# Fitting a minibinder to a Flavobacteriaceae metallo-beta-lactamase family protein

A methionine on a strand lies at the heart of this site, amid hydrophobic side chains bordered by polar loops. The target is a metallo-beta-lactamase family protein from Flavobacteriaceae, possibly just one domain of it.

Target sequence: MTKYIPILIFCLSFQLFSQSQNELKATIIGSGSPKYNTERAGPSVLMSYKNTNILVDMGNGTQGNLDKLQVKSKDLDALLFTHHHLDHNEEFTPIFIKTLLAASQFKVVGPRPTTDLVNSVLSNYEEDIAYRLSKNNVLLVMLPIILL

Starting binder, 71 residues: MEEFTEDEEELLNAVAAIIKYFAEEYPDFSEENIEKAARLMIKYLEENGYLDFDDEEVFEIFKEKIKEDVQ

The two are predicted to dock like this:
Amino acid sequence: MTKYIPILIFCLSFQLFSQSQNELKATIIGSGSPKYNTERAGPSVLMSYKNTNILVDMGNGTQGNLDKLQVKSKDLDALLFTHHHLDHNEEFTPIFIKTLLAASQFKVVGPRPTTDLVNSVLSNYEEDIAYRLSKNNVLLVMLPIILL
Amino acid sequence: MEEFTEDEEELLNAVAAIIKYFAEEYPDFSEENIEKAARLMIKYLEENGYLDFDDEEVFEIFKEKIKEDVQ
């Protein structure tokens, strides 16, 4: 019995190393054209290095695909926009709110309209965010917005 | 001598910001990682119809711009 356990542990460790160690990785979350495509998720890619994850663009279907890939909101270190076309930012609102409530520290990065988008979401969802913060005992910390 | 359009420049700034994020967080983020990140992001942008960098000469110009921005 003990002779087989080391072999199993080695195989599992190899998989973990190839997925997470010192490799820069791009995980396609969605790769759709600018035109609507009901069979493909809108544009999104997860850029990862070591323990840092940057979610790049948040097209339609991003939330569902993050869930299928078991990427947790608490593991997102930055939400980044390449630009503000609808097919790249349409799932920002729910992803941002989930990350805000789950992550102790993350950043939002993007071109100039990014600040207005963040402030609009915070304003429009003020009561829901306040409710969720009180229910989850989450302390809201400073949110850096980095303009490109 | 080719110049990027305003739209191309905005997208390239986003790529540089991603690379800068990793380089600031990890001092061991090497030139190999910078090139790999640039190629992965350019591929993403090309597959979504925004950029066309088939010319390796143009791509080398972009890589040097990113190295300057990171350092």

The binder's first helix covers target M47, I54, L80 and T82, its second runs past target L24 and P43, and the connecting loop meets target Y49 and K50. All structures and outcomes here are computed, with no experiment behind them. Each candidate makes substitutions in the parent, the best binder so far.

## Candidate 1: F to L at position 29

How is this variant predicted to fare against the parent?

Result: Far worse. Leucine still touches target L24 and Y49 from the connecting loop, while binder Y21 loses target A78 and K107. The unchanged partners leave the large drop unexplained, though a broad, flat ring may fill this spot better. The parent stays.

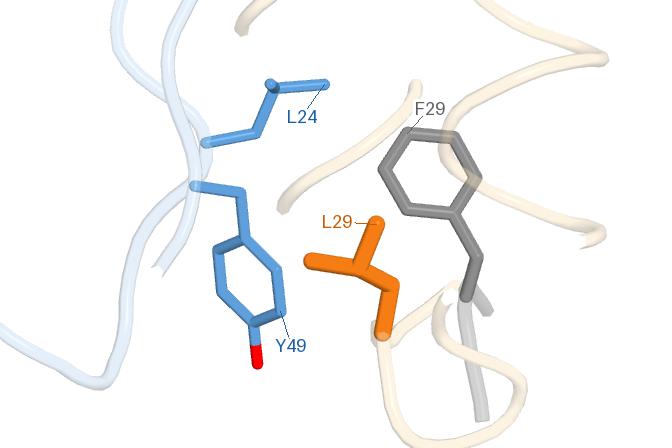
F to L at position 29 beside target L24 and Y49, with the old side chain gray, the new one orange and target residues blue. Throughout, dashed lines are the polar contacts of just the one model drawn; the description keeps to bonds found in a majority of the models.

## Candidate 2: Y to I at position 21

After this substitution, how well should the binder bind?

Result: Probably better than before. On the first helix, tyrosine touches target T52, I54, A78 and K107 and hydrogen-bonds to the backbone of D77. Isoleucine keeps only I54, which binder I18 now also reaches. A compact hydrophobic group may let the helix settle more comfortably, despite having fewer partners. This becomes the parent.

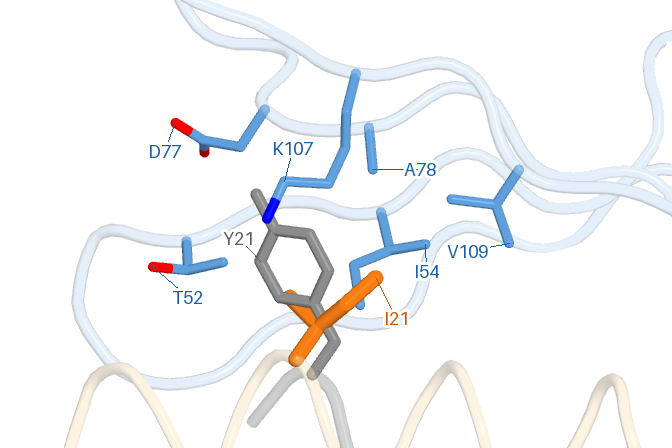
Y to I at position 21, with target T52, I54, D77, A78 and K107.

## Candidate 3: A to S at position 14, I to P at position 18, Y to H at position 26

Would I regret ordering this one?

Result: No, predicted binding improves. In the first helix, serine adds a hydrogen bond to the target T82 backbone, and proline keeps target I54 and L80 but releases M47 and V56. In the loop, histidine retains target Y49, K50 and a hydrogen bond to T52, giving up bonds to the N51 and T52 backbone. Binder E25 gains a salt bridge with target K107. Credit cannot be divided here, and all three substitutions enter the parent.

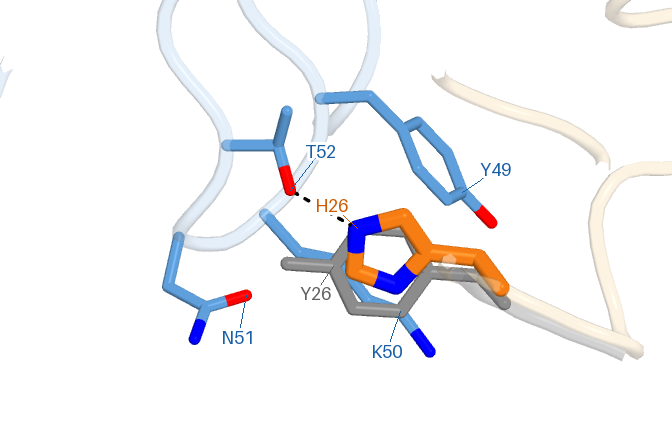
Y to H at position 26, with target Y49, K50, N51 and T52.

## Candidate 4: F to L at position 22, E to M at position 24, E to L at position 32

Is this a gain-of-affinity combination?

Result: No, predicted affinity falls. F22, on the first helix, spans target L24, M47, S48, Y49, T52 and I54; leucine loses L24 and S48. The glutamates only graze the target, and their replacements make no lasting contact. The lost ring is a plausible cause, though not isolated. The parent stays.

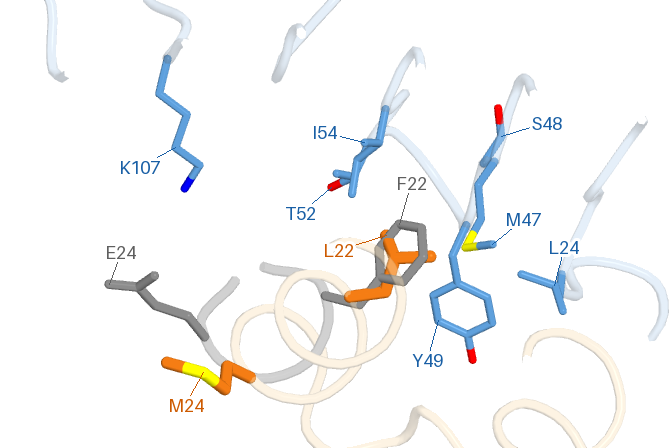
F to L at position 22 and E to M at position 24, with target L24, M47, Y49, I54 and K107.

## Candidate 5: S to K at position 14, E to P at position 24, F to Y at position 29

How does this variant compare in the model?

Result: It fares far worse, with no reliable bound arrangement. Lysine may crowd target T82 where serine fits, proline could disturb the first helix, and tyrosine brings a hydroxyl toward target L24 and Y49. Any could be responsible, and none is kept.

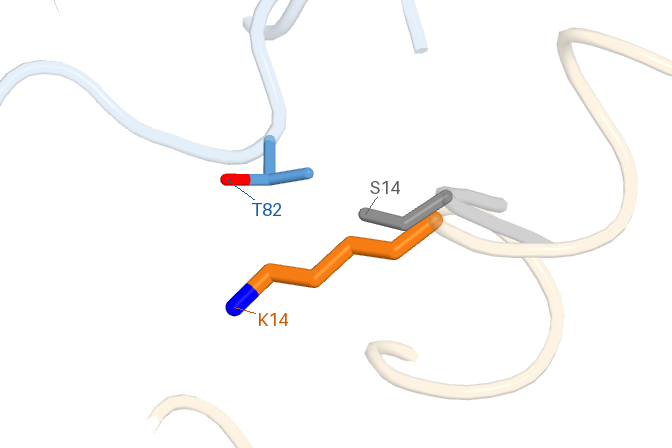
S to K at position 14, with target T82.

## Candidate 6: K to S at position 36

How well is the binder expected to bind now?

Result: Probably about as well as before. Lysine, on the second helix, rests against target L24 and hydrogen-bonds to its backbone. Serine hardly reaches it, so those contacts appear dispensable. The parent keeps lysine.

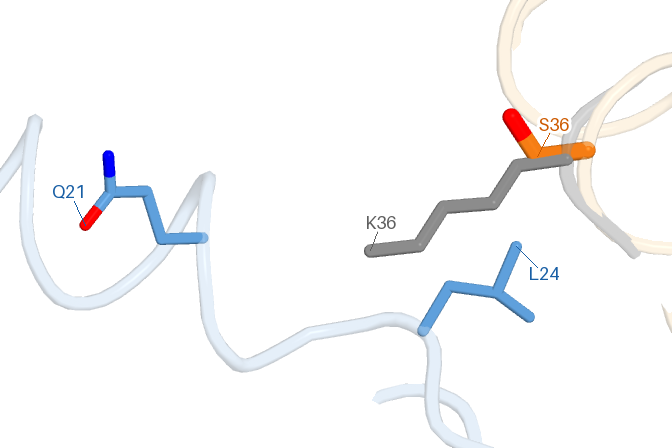
K to S at position 36, with target Q21 and L24.

## Candidate 7: L to D at position 40, M to F at position 41, Y to E at position 50

Is this an order I would regret?

Result: Probably; predicted binding gets far worse. On the second helix, aspartate keeps target A26 but loses L24 and M47, while phenylalanine adds T82 to M47 and V56. In the following loop, glutamate keeps target H83 but loses H85. A charge on the hydrophobic patch is a likely but unproven cost. The parent stays.

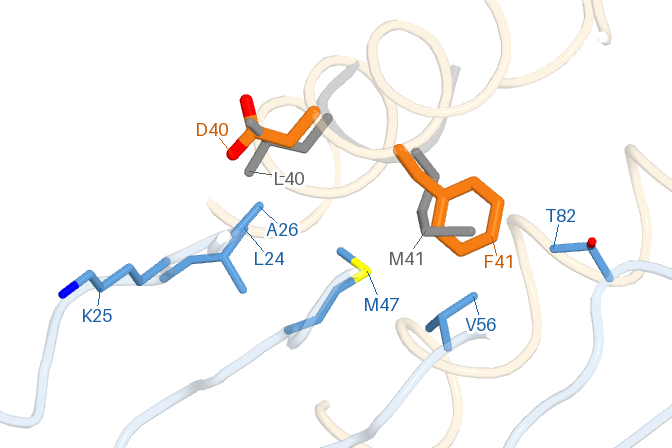
L to D at position 40 and M to F at position 41, with target L24, A26, M47, V56 and T82.

## Candidate 8: P to V at position 18

Does this substitution gain affinity?

Result: No, it reduces predicted affinity. Valine adds target M47 to I54 and L80, but binder S14 loses its hydrogen bond to target T82 and binder E25 its salt bridge. Proline usually disrupts helices, yet here it may shape the first helix to suit those polar contacts. Proline stays.

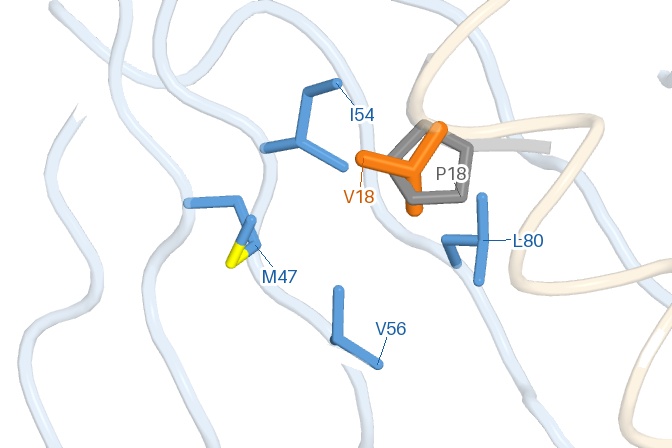
P to V at position 18, with target M47, I54, V56 and L80.

## Candidate 9: L to M at position 40

How is this variant predicted to fare?

Result: About equally. Methionine preserves leucine's contacts with target L24, A26 and M47 and adds K25. Either flexible hydrophobic chain seems adequate on these strands. The parent keeps leucine.

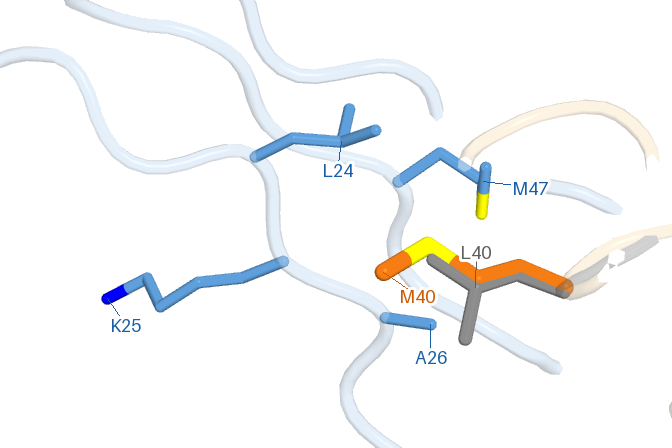
L to M at position 40, with target L24, K25, A26 and M47.

## Candidate 10: Y to F at position 44

What binding should we expect after this substitution?

Result: Probably weaker than before. The ring, on the second helix, still lies against target P43, S44 and V45, but without its hydroxyl it cannot hydrogen-bond to D57. Binder S14 and E25 also lose polar contacts, suggesting that the hydroxyl helps position the whole binder. Tyrosine stays.

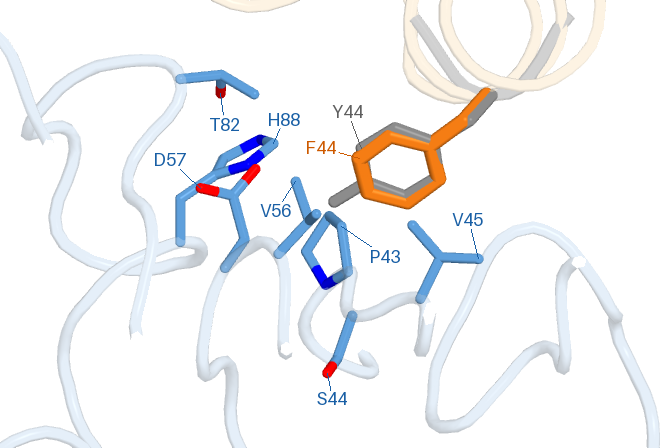
Y to F at position 44, with target P43, S44, V45 and D57.

## Candidate 11: E to N at position 10, F to R at position 22, F to W at position 29

Would ordering this variant be a mistake?

Result: Probably; it is predicted to bind far worse, and the model cannot place it reliably. E10 only brushes target T82 and H83, whereas both phenylalanines cover L24 and Y49. Charge at 22 or extra bulk at 29 therefore seems the likelier cause. The parent stays.

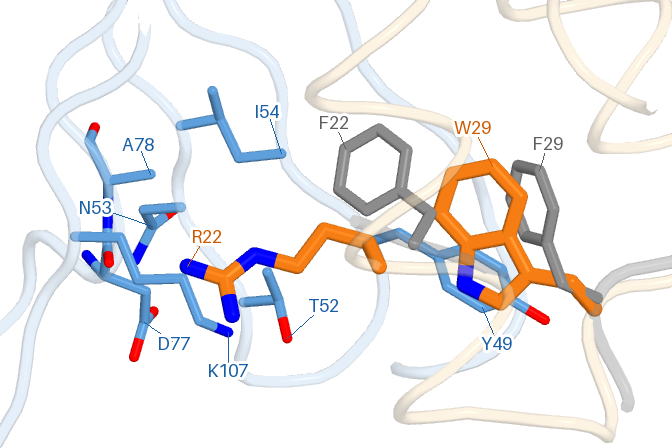
F to R at position 22 and F to W at position 29, with target Y49, T52 and I54.

## Candidate 12: N to M at position 13

Is this a gain-of-affinity substitution?

Result: No, computed affinity drops. Both side chains merely skim target L148 from the first helix, so direct contacts explain little. Binder A17 loses L148 and binder S14 its hydrogen bond, hinting at a shifted helix. Asparagine stays.

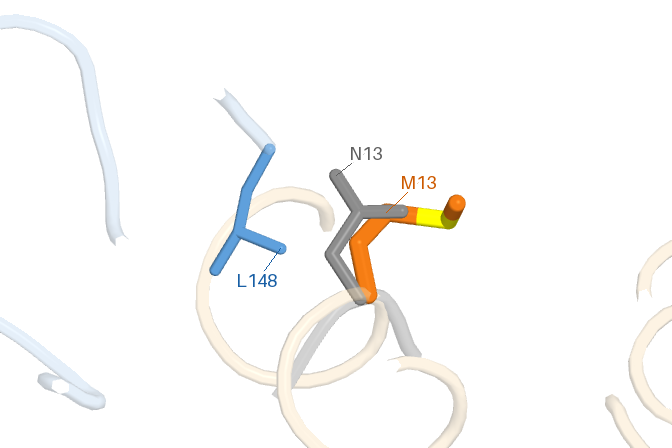
N to M at position 13, with target L148.

## Candidate 13: E to Q at position 25, F to H at position 29, E to R at position 32

How does the prediction compare with the parent's?

Result: Far worse, with no dependable binding position. Glutamine removes the charge paired with target K107, histidine puts a polar ring by L24 and Y49, and arginine reverses a peripheral charge near S20. Candidate 1 makes position 29 a suspect, without proving it. None is kept.

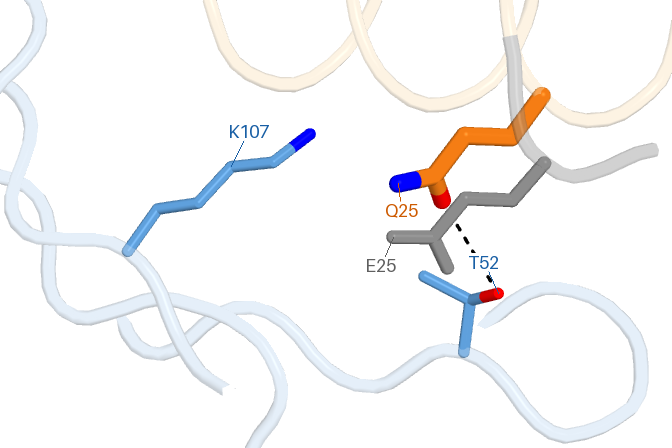
E to Q at position 25, with target T52 and K107.

## Candidate 14: P to V at position 18, K to E at position 36, E to Q at position 60

After these substitutions, how well should it bind?

Result: Probably less well. Valine again reaches target M47 while binder S14 loses its hydrogen bond. Glutamate touches target L24 without bonding to its backbone, and position 60, on the third helix, has no stable target contact. Given candidate 8, valine could account for the decline. The parent stays.

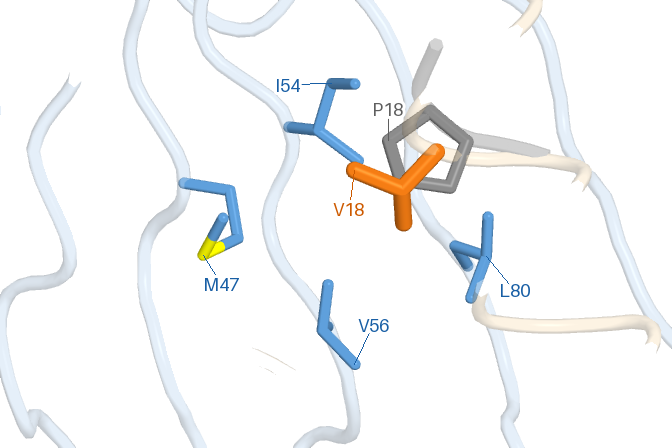
P to V at position 18, with target M47, I54, V56 and L80.

## Candidate 15: I to T at position 21

Would I regret ordering this substitution?

Result: Probably; predicted binding gets far worse. Threonine still touches target I54, but binder S14 leaves T82 and binder E10 moves onto P111 and R112. A smaller, polar side chain apparently seats the helix less well. Isoleucine stays.

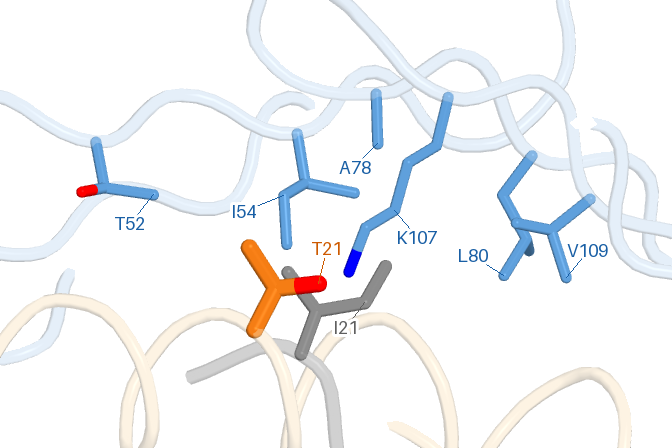
I to T at position 21, with target I54, A78, L80 and V109.

## Candidate 16: E to K at position 25

Does this substitution raise affinity?

Result: No, predicted affinity is about unchanged. Glutamate, late in the first helix, hydrogen-bonds to target T52 and pairs with K107, but sits near the like-charged D77. Lysine simply rests against T52 and D77. Lost attraction and relieved repulsion may cancel. The parent keeps glutamate.

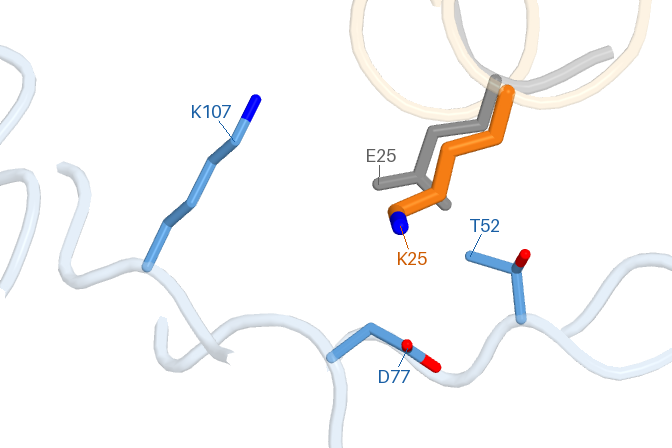
E to K at position 25, with target T52, D77 and K107.

## Candidate 17: I to A at position 21, L to Y at position 40, N to F at position 48

How does this variant fare in the model?

Result: Far worse. Alanine scarcely reaches target I54, and tyrosine trades target L24 and M47 for V45. At the second helix's end, phenylalanine touches target S31, P43 and H88, but the backbone hydrogen bond to H88 disappears. Binder S14 leaves target T82 as in candidate 15, implicating position 21 without isolating it. The parent stays.

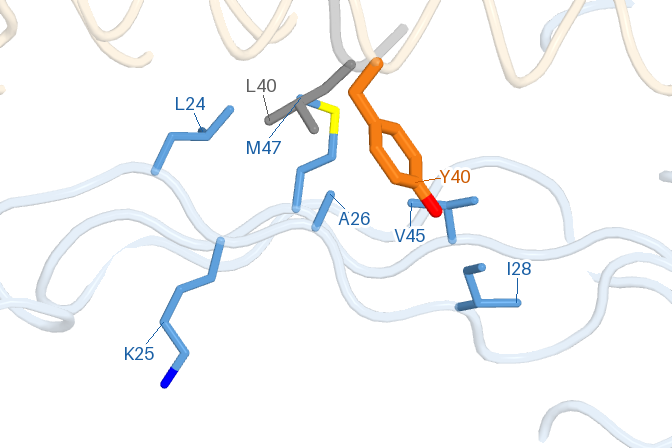
L to Y at position 40, with target L24, A26, V45 and M47.

## What this target wants from a binder

The best design is candidate 3, carrying S14, P18, I21 and H26. Its modelled interface is confident and far better than the starting one.

Final sequence: MEEFTEDEEELLNSVAAPIKIFAEEHPDFSEENIEKAARLMIKYLEENGYLDFDDEEVFEIFKEKIKEDVQ

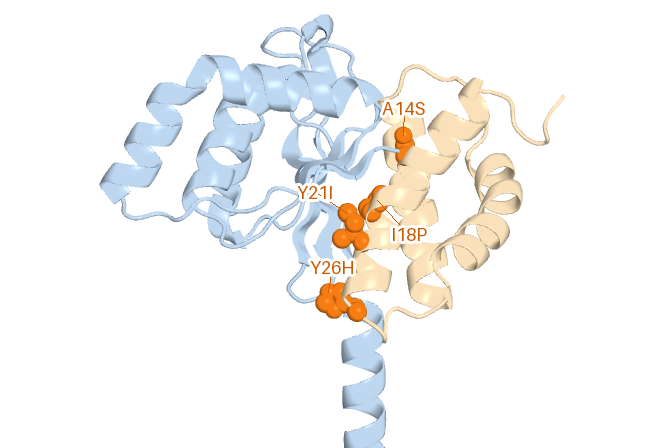
The final complex, with the target pale blue, the binder pale orange and side chains that differ from the start as orange spheres.

The predictions favor hydrophobic coverage of target L24, M47, Y49 and I54. That means isoleucine at binder position 21, phenylalanine at 29 and probably 22, and leucine or methionine at 40. They also favor proline over valine at 18, and tyrosine at 44 to bond with target D57. Serine at 14 and histidine at 26 are not tested alone, though the serine's bond to target T82 vanishes in many weaker candidates.

Positions 25 and 36 tolerate lysine and serine respectively. The predictions argue against threonine or tyrosine at 21, methionine at 13 and every replacement tried at 29, and less directly against charge at 22 or 40. Added contacts are no guarantee of better predicted binding, so check what each substitution does to the rest of the interface.